A histidine on a loop was the only aromatic residue in the site addressed on the target, a bacterial winged helix-turn-helix transcriptional regulator. The rest of the site was mostly helical, with small side chains near the N-terminus and a leucine-rich stretch near the C-terminus.

The target sequence was: MTDVVSGACRALAHPVRRALLRSMSAGECDVGHLCTGAALDQPTVSKHLAALRRAGLVQVRVDGPRRCYSLAHPETLRPLLALLEELANRDDAAER

The starting design, a 63-residue minibinder, had the sequence: NHFGMSKEEFAEFLANFAKKQSKPTGATDKDIAELKRKVLEAEDPLEAFLMQYLSIFFKKINS

The two are predicted to dock like this:
């Protein structure tokens, strides 16, 4: 329980992992789309997605040769991601 | 970092967010009060919030 919570917290603090989660907020994304959006290679994105899956934040659906990722608990995660984005914007504004 | 708020204002802001999310997370009023207390006590209020909020949520899906 505590290790899973800590893993989720670390994932949500990671800018690349947060960006991947935001990409999934509108709906399911295949790995190719996630790679293009993140400007990262597939092995790097796959490593982040594995960490997010271990943290319980994403789920995967296999569609032939494609892997499609989505938020595991969108009703909880989508508002949380929006909160974290709002706070990040406040931090930028506070850098006056 | 309190993101432009006093620590007390930030704790209230986070508690209100958690209360708004009580249906999907299963958070009780007691859970919210504990979350606010932990945030007020913490050196890193945002981290304390995340630990408490996710703890409540993961407890629900495992029950």
């Amino acid at each position: 329980m505590t290790d899973v919570v800590s893993g989720a917290c670390r994932a949500l603090a990671h800018p690349v992992r947060r960006a991947l989660l935001r990409s999934m907020s509108a709906g399911e994304c295949d790995v190719g789309h996630l790679c293009t959006g993140a400007a990262l290679d597939q092995p790097t994105v796959s490593k982040h997605l594995a960490a997010l899956r271990r943290a319980g934040l994403v789920q995967v659906r296999v569609d032939g040769p494609r892997r499609c990722y989505s938020l595991a608990h969108p009703e909880t995660l989508r508002p949380l991601l929006a909160l974290l984005e709002e706070l990040a914007n406040r931090d930028d504004a506070a850098e006056r | 970092n309190h993101f432009g708020m006093s620590k007390e204002e930030f704790a209230e802001f986070l508690a209100n967010f958690a209360k708004k999310q009580s249906k999907p997370t299963g958070a009780t009023d007691k859970d919210i009060a504990e979350l606010k207390r932990k945030v007020l006590e913490a050196e890193d209020p945002l981290e304390a919030f995340l630990m408490q909020y996710l703890s409540i949520f993961f407890k629900k899906i495992n029950s």

Every gain, loss and neutral effect described here, like every structure, was estimated by computation rather than measured.

In the starting model, helix 3 of the binder spanned both parts of the site and met the histidine, target H73, through F57 and I61. Helix 1 lay along target P79, L83 and L87, while the binder's N-terminal loop reached target R90 and D91. Each mutant was made from the running best, initially the starting design, and compared with it.

The mutant F17M+Y53I replaced two aromatic residues of the binder: F17 in helix 1, which rested on target P79, L80 and L83, and Y53 in helix 3, which lay against target T76 and L80. It was predicted to be severely damaging. No reliable bound arrangement emerged. Both rings had converged on target L80, so their removal may have hollowed out the interface, although the two effects could not be separated.

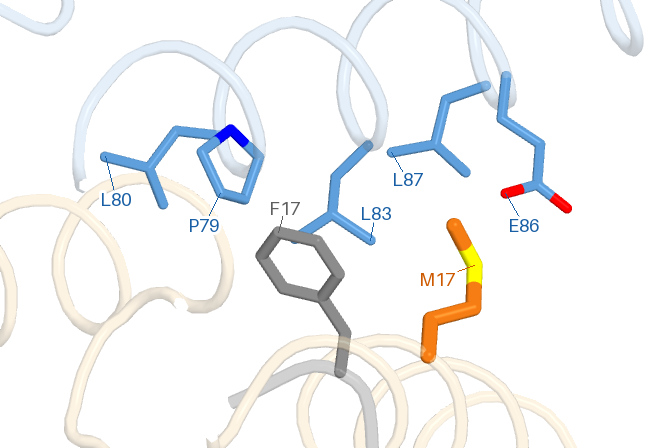
Binder F17M beside target P79, L80 and L83, with the old side chain in gray, the new one in orange and target residues in blue. Dashes in these pictures mark polar contacts in a single prediction; the text counts only contacts that most of the models share.

F13V shortened a helix 1 side chain that touched target L83. The replacement was predicted to be neutral, and the starting design was retained. Valine made no lasting contact with the target, which suggested that the ring had contributed little.

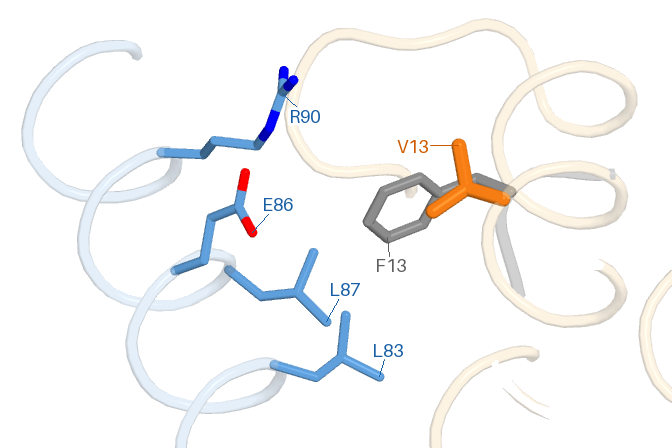
Binder F13V with target L83, E86, L87 and R90.

F13S put a small polar residue in place of the same ring beside target L83. This mutant performed about as well in silico as the running best. Serine did not engage the target, and binder N1 lost its hydrogen bond to target D91, while binder L50 gained a contact with target L84. Position 13 apparently required neither bulk nor hydrophobicity.

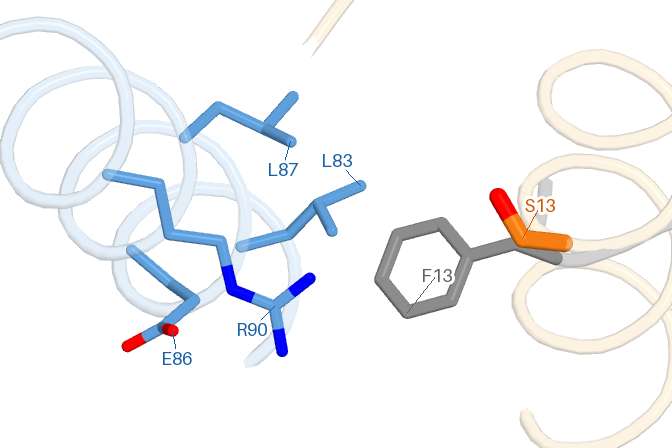
The F13S replacement near target L83, E86, L87 and R90.

In helix 3, L46I moved the branch point of a side chain that sat against target L84 and L87. It was predicted to be tolerated, without advantage, and was not kept. Isoleucine only grazed target L87, so somewhat looser packing here seemed to cost little.

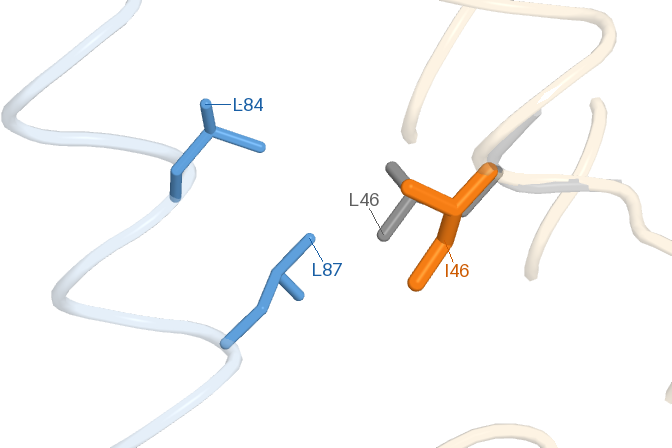
Binder L46I opposite target L84 and L87.

F17Y+L46M added a hydroxyl to the ring covering target P79, L80 and L83, and exchanged the leucine on target L84 and L87 for a flexible methionine. The pair was predicted to impair binding. Y17 stayed on target P79 and L83 and hydrogen-bonded to the P79 backbone, but it left L80, and M46 retained only target L87. Binder Y53 gained a hydrogen bond to the backbone of target T76, whereas binder N1 and F10 lost target D91 and L87, respectively. The new polar contacts probably failed to repay the lost nonpolar packing.

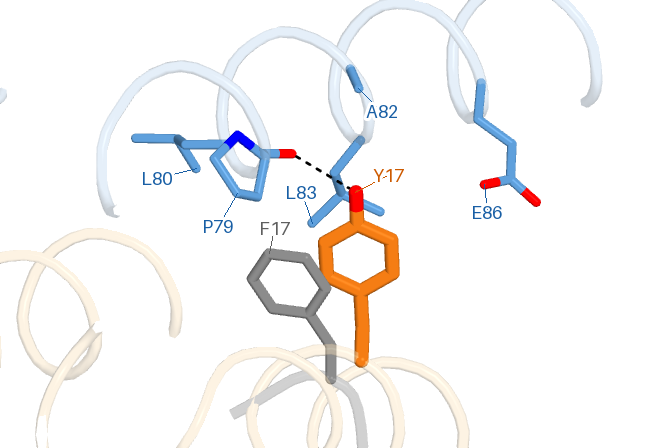
Binder F17Y among target P79, L80, A82 and L83.

F58M removed a helix 3 ring that covered target V4, V5 and A8. Its predicted effect was neutral, leaving the running best unchanged. Methionine touched target A8 and G56. Elsewhere, binder P24 and T25 took over from Y53 against target T76, and binder L50 reached target L84. This redistribution may have offset the loss of the valine contacts.

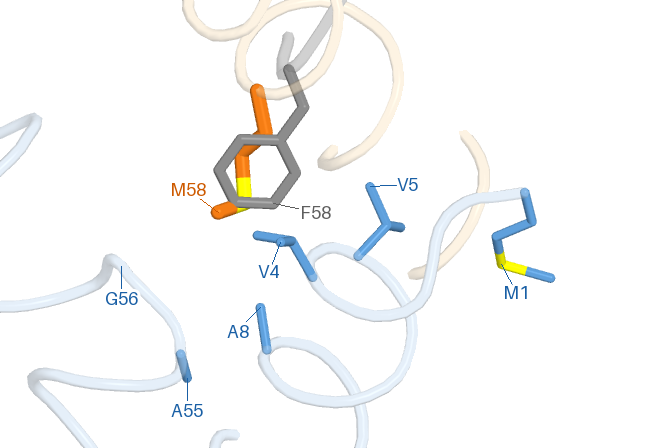
Binder F58M with target V4, V5, A8 and G56.

L54Y+N62D altered two helix 3 residues, of which L54 nestled against target A8, C9 and L12 and N62 touched target M1. The mutant underperformed in silico. Y54 shifted to target V4, V5 and A8, and D62 had no stable partner. Binder F58 moved off target V4 and onto H73 and T76, while binder F57 lost target H73. Tyrosine may have been too large for the leucine's place and displaced its neighbours, though the new charge could also have contributed.

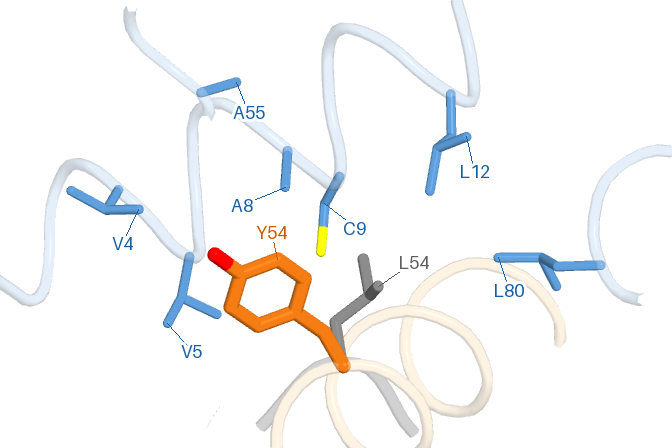
Binder L54Y near target V4, V5, A8, C9 and L12.

L14M+F17M introduced two methionines into helix 1, where L14 had only brushed target L83 and F17 had covered target P79, L80 and L83. The combination was predicted to be strongly deleterious. M14 reached target L83 and L87, but M17 kept only P79 and L83, and binder N1 and L46 lost target D91 and L87, respectively. Position 17 had again let go of target L80, a loss for which extra contact nearby seemed a poor substitute.

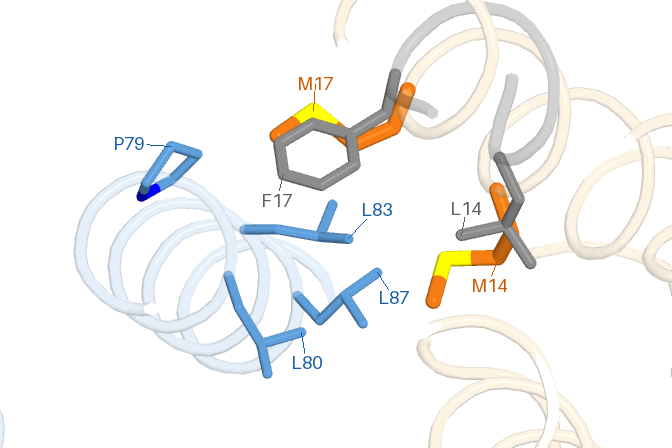
Binder L14M and F17M against target P79, L80, L83 and L87.

Near the binder's C-terminus, N62M gave a nonpolar side chain to the position touching target M1. No appreciable change was predicted, and the replacement was not adopted. Methionine kept the same partner, and a contact between two chain ends was probably too peripheral to matter much.

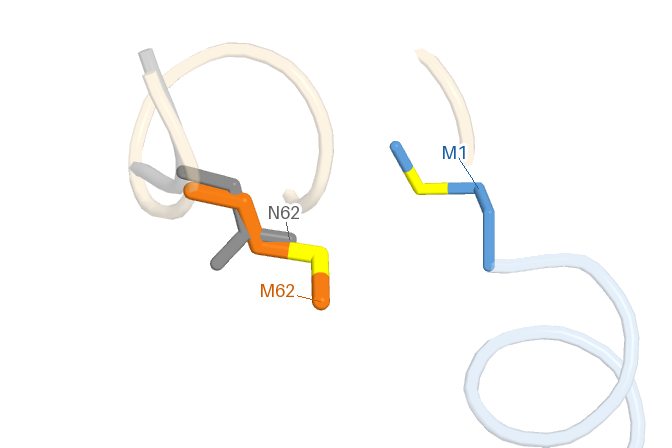
Binder N62M next to target M1.

F13P placed proline in helix 1, at the position whose ring met target L83. It underperformed by a wide margin in silico. Proline made no persistent target contact, and the binder's N-terminal loop loosened, with N1 losing target D91 and F3 losing target L87 and R90. Because valine and serine had been tolerated, the likely cause lay in the backbone: proline lacks the amide hydrogen that helical bonding requires and may have distorted the helix.

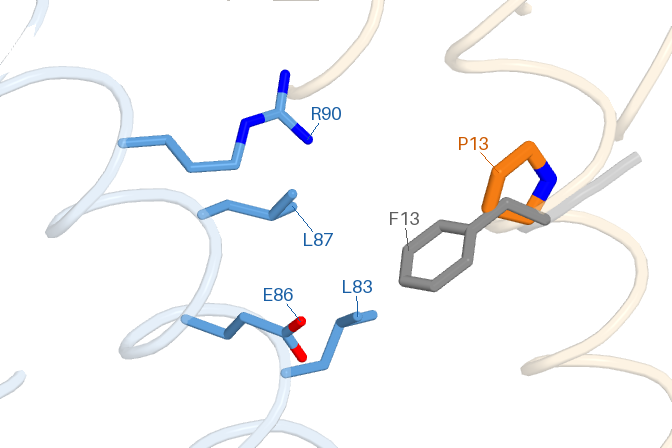
Binder F13P facing target L83, E86, L87 and R90.

F17L exchanged the ring on target P79, L80 and L83 for a smaller, branched hydrophobic group. This single replacement was predicted to impair binding severely. The binder could no longer be placed on the target with confidence. Hydrophobicity alone thus appeared insufficient at position 17, where the reach and flat face of phenylalanine probably mattered, consistent with the earlier mutants carrying methionine or tyrosine there.

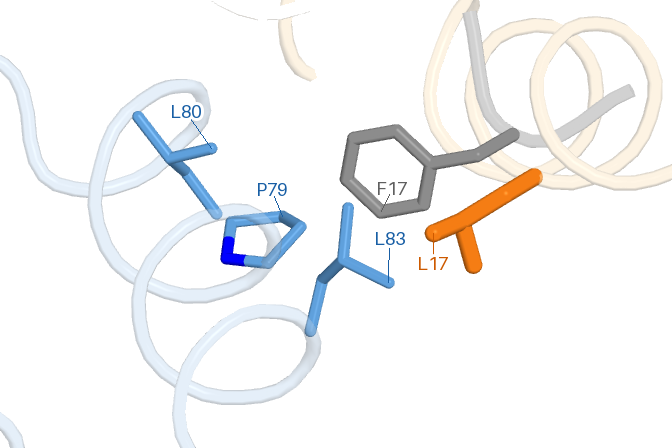
The F17L replacement with target P79, L80 and L83.

In helix 3, Y53W+I61V enlarged the ring lying on target T76 and L80 and trimmed the residue against target H73. The pair was predicted to be deleterious. W53 held target L80 but not T76, which binder T25 now touched, and V61 still met target H73. An ill-fitting indole or thinner coverage of the histidine could each have been responsible.

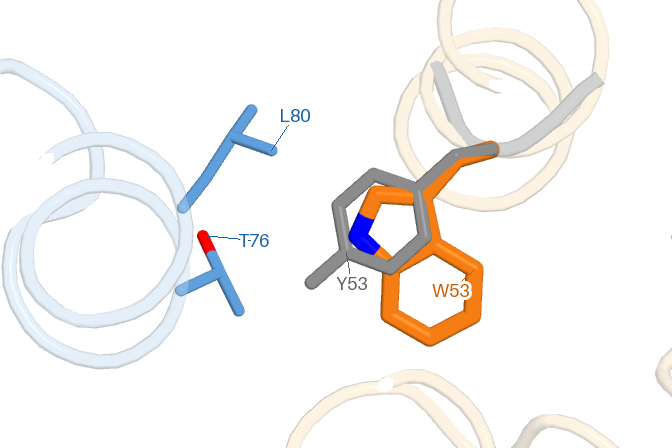
Binder Y53W beside target T76 and L80.

L14N+L46Y made a leucine at the fringe of target L83 polar and put a large ring in place of the leucine on target L84 and L87. In silico, it fell far below the running best. Modelling yielded no dependable complex from which to read contacts. Asparagine, a poor helix former, may have weakened helix 1, or tyrosine may have crowded the target leucines.

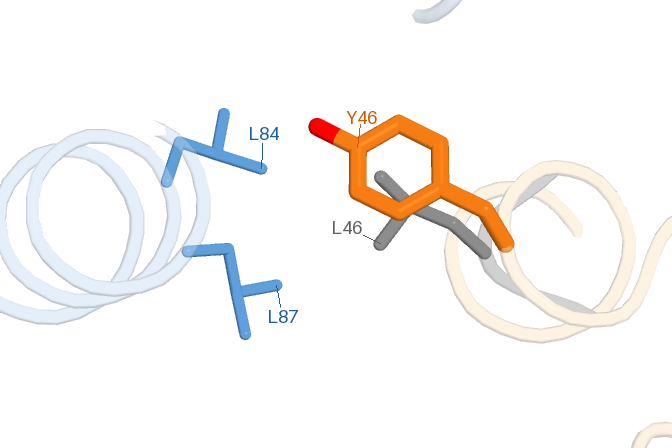
Binder L46Y near target L84 and L87, with the mutant superimposed on the earlier design's pose.

F3Y+F57N changed the loop phenylalanine lying over target L87, R90 and D91 and the helix 3 phenylalanine against target H73 and T76. The prediction was for impaired binding. Y3 kept the same partners, whereas N57 hydrogen-bonded to target T76 but gave up H73, and binder F58 slipped off target V5. Losing the ring beside the histidine was a plausible cause, though neither replacement was examined alone.

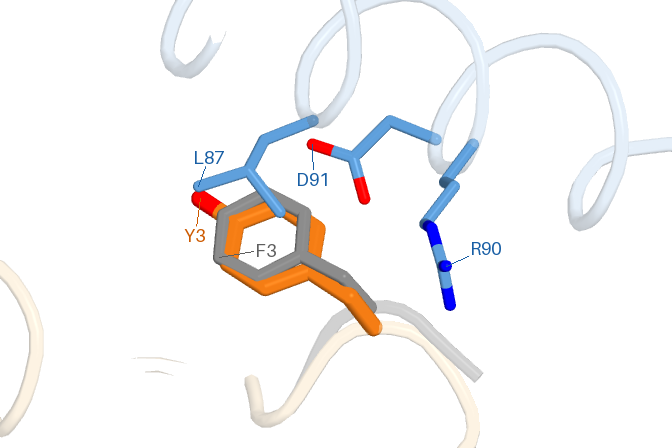
Binder F3Y over target L87, R90 and D91.

M51F put an aromatic ring at a helix 3 position that contacted target V5 and C9. It was predicted to be beneficial and became the running best. F51 preserved both contacts and extended to target T2. The larger, more rigid side chain probably covered the small residues of the target's N-terminal helix more fully, and no contacts were lost elsewhere.

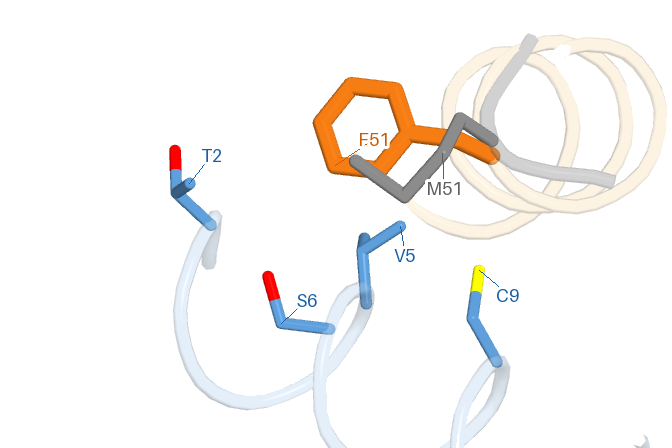
Binder M51F with target T2, V5, S6 and C9.

On the M51F background, P24A replaced a helix 1 proline that leaned on target E75. The change was predicted to be neutral and was not carried forward. Alanine made the same contact, suggesting that the proline ring was dispensable.

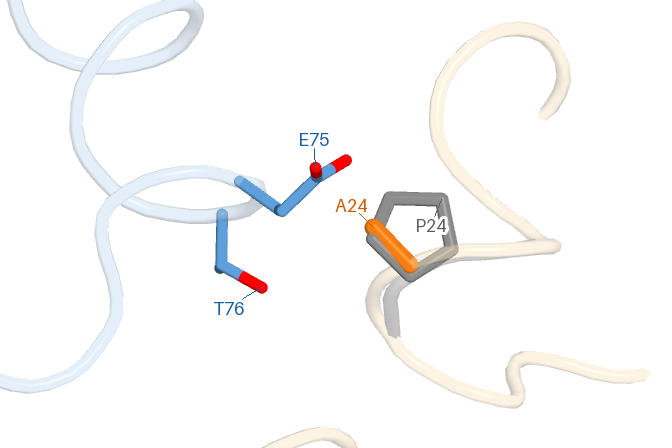
Binder P24A beside target E75 and T76.

T25Q lengthened the neighbouring helix 1 residue, which had only skimmed target T76. It was predicted to be highly damaging. Glutamine made just a glancing contact with target E75, but the interface shifted widely: binder P24, L46 and F57 lost target E75, L87 and H73, respectively, and binder F58 picked up target G56 and L57. The residue's own contacts did not explain so large an effect, though a long polar side chain here may have altered how the binder was seated.

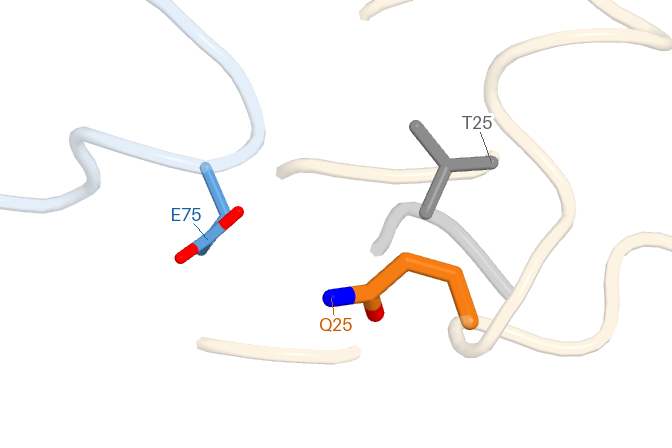
Binder T25Q near target E75, with the previous binder superimposed on the new pose.

T25I+Y53F removed a hydroxyl from each of two positions, the threonine at the edge of target T76 and the tyrosine on target T76 and L80. This mutant outperformed the running best in silico, and both replacements were carried forward with M51F. I25 still only skimmed target T76, F53 kept the tyrosine's partners, and binder P24 drew away from target E75. The contacts therefore offered no clear explanation, and neither replacement could be credited alone. One possibility was that less polar side chains were cheaper to bury near target T76. Notably, a hydrogen bond from binder Y53 to that residue's backbone had appeared only in mutants that underperformed.

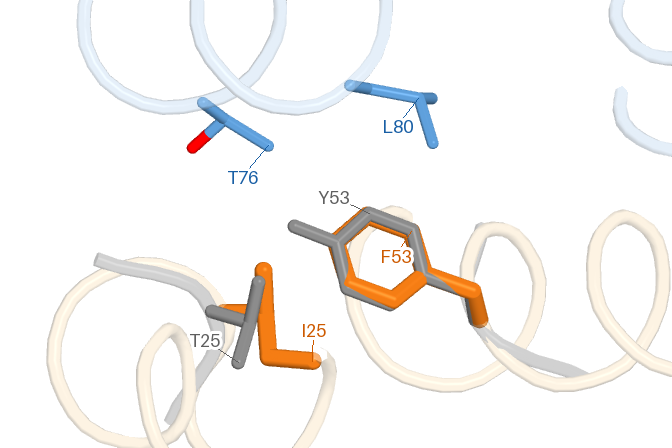
Binder T25I and Y53F with target T76 and L80.

P24A was then made on this new background, in which the proline lay in marginal contact with target T76. It was predicted to be tolerated but brought no gain, so proline stayed. Alanine touched target T76 just as lightly, as might be expected of a position at the rim of the interface.

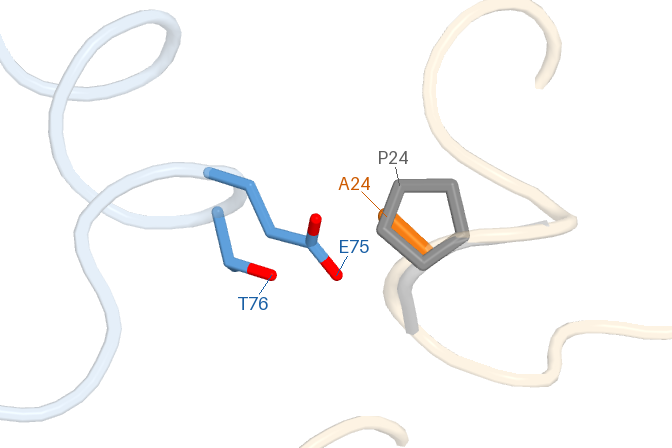
The P24A replacement near target E75 and T76.

The best design overall was T25I+M51F+Y53F, which far outperformed the starting design in silico and had a confidently modelled interface. Its sequence was: NHFGMSKEEFAEFLANFAKKQSKPIGATDKDIAELKRKVLEAEDPLEAFLFQFLSIFFKKINS

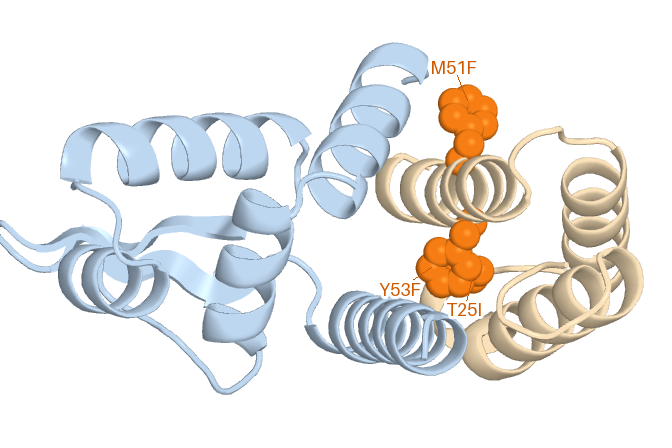
The final complex, with the target in pale blue, the binder in pale orange and the side chains that differ from the start as orange spheres.

Taken together, the predictions favored a continuous nonpolar face, rich in phenylalanine, spanning both parts of the site. On the target's leucine-rich helix, the clearest preference was for phenylalanine at binder position 17, over target P79, L80 and L83, with F49, L50 and F53 also gathered around L80. Binder F3, F10 and L46 covered target L87, and either leucine or isoleucine served at 46. On the target's N-terminal helix, phenylalanine was preferred to methionine at binder position 51, alongside leucine at 54 and phenylalanine or methionine at 58. Target H73 was met by binder F57 and I61, and near target T76 the favored pair was isoleucine at 25 with phenylalanine at 53. Binder positions 13, 24 and 62 allowed more latitude.

The predictions disfavored proline at binder position 13, leucine at 17 and glutamine at 25. On the weaker evidence of paired replacements, they also disfavored methionine or tyrosine at 17, tyrosine at 46 or 54, tryptophan at 53 and asparagine at 14 or 57. Across this site, well-fitted hydrophobic packing was predicted to serve a binder better than hydrogen bonds gained at its expense.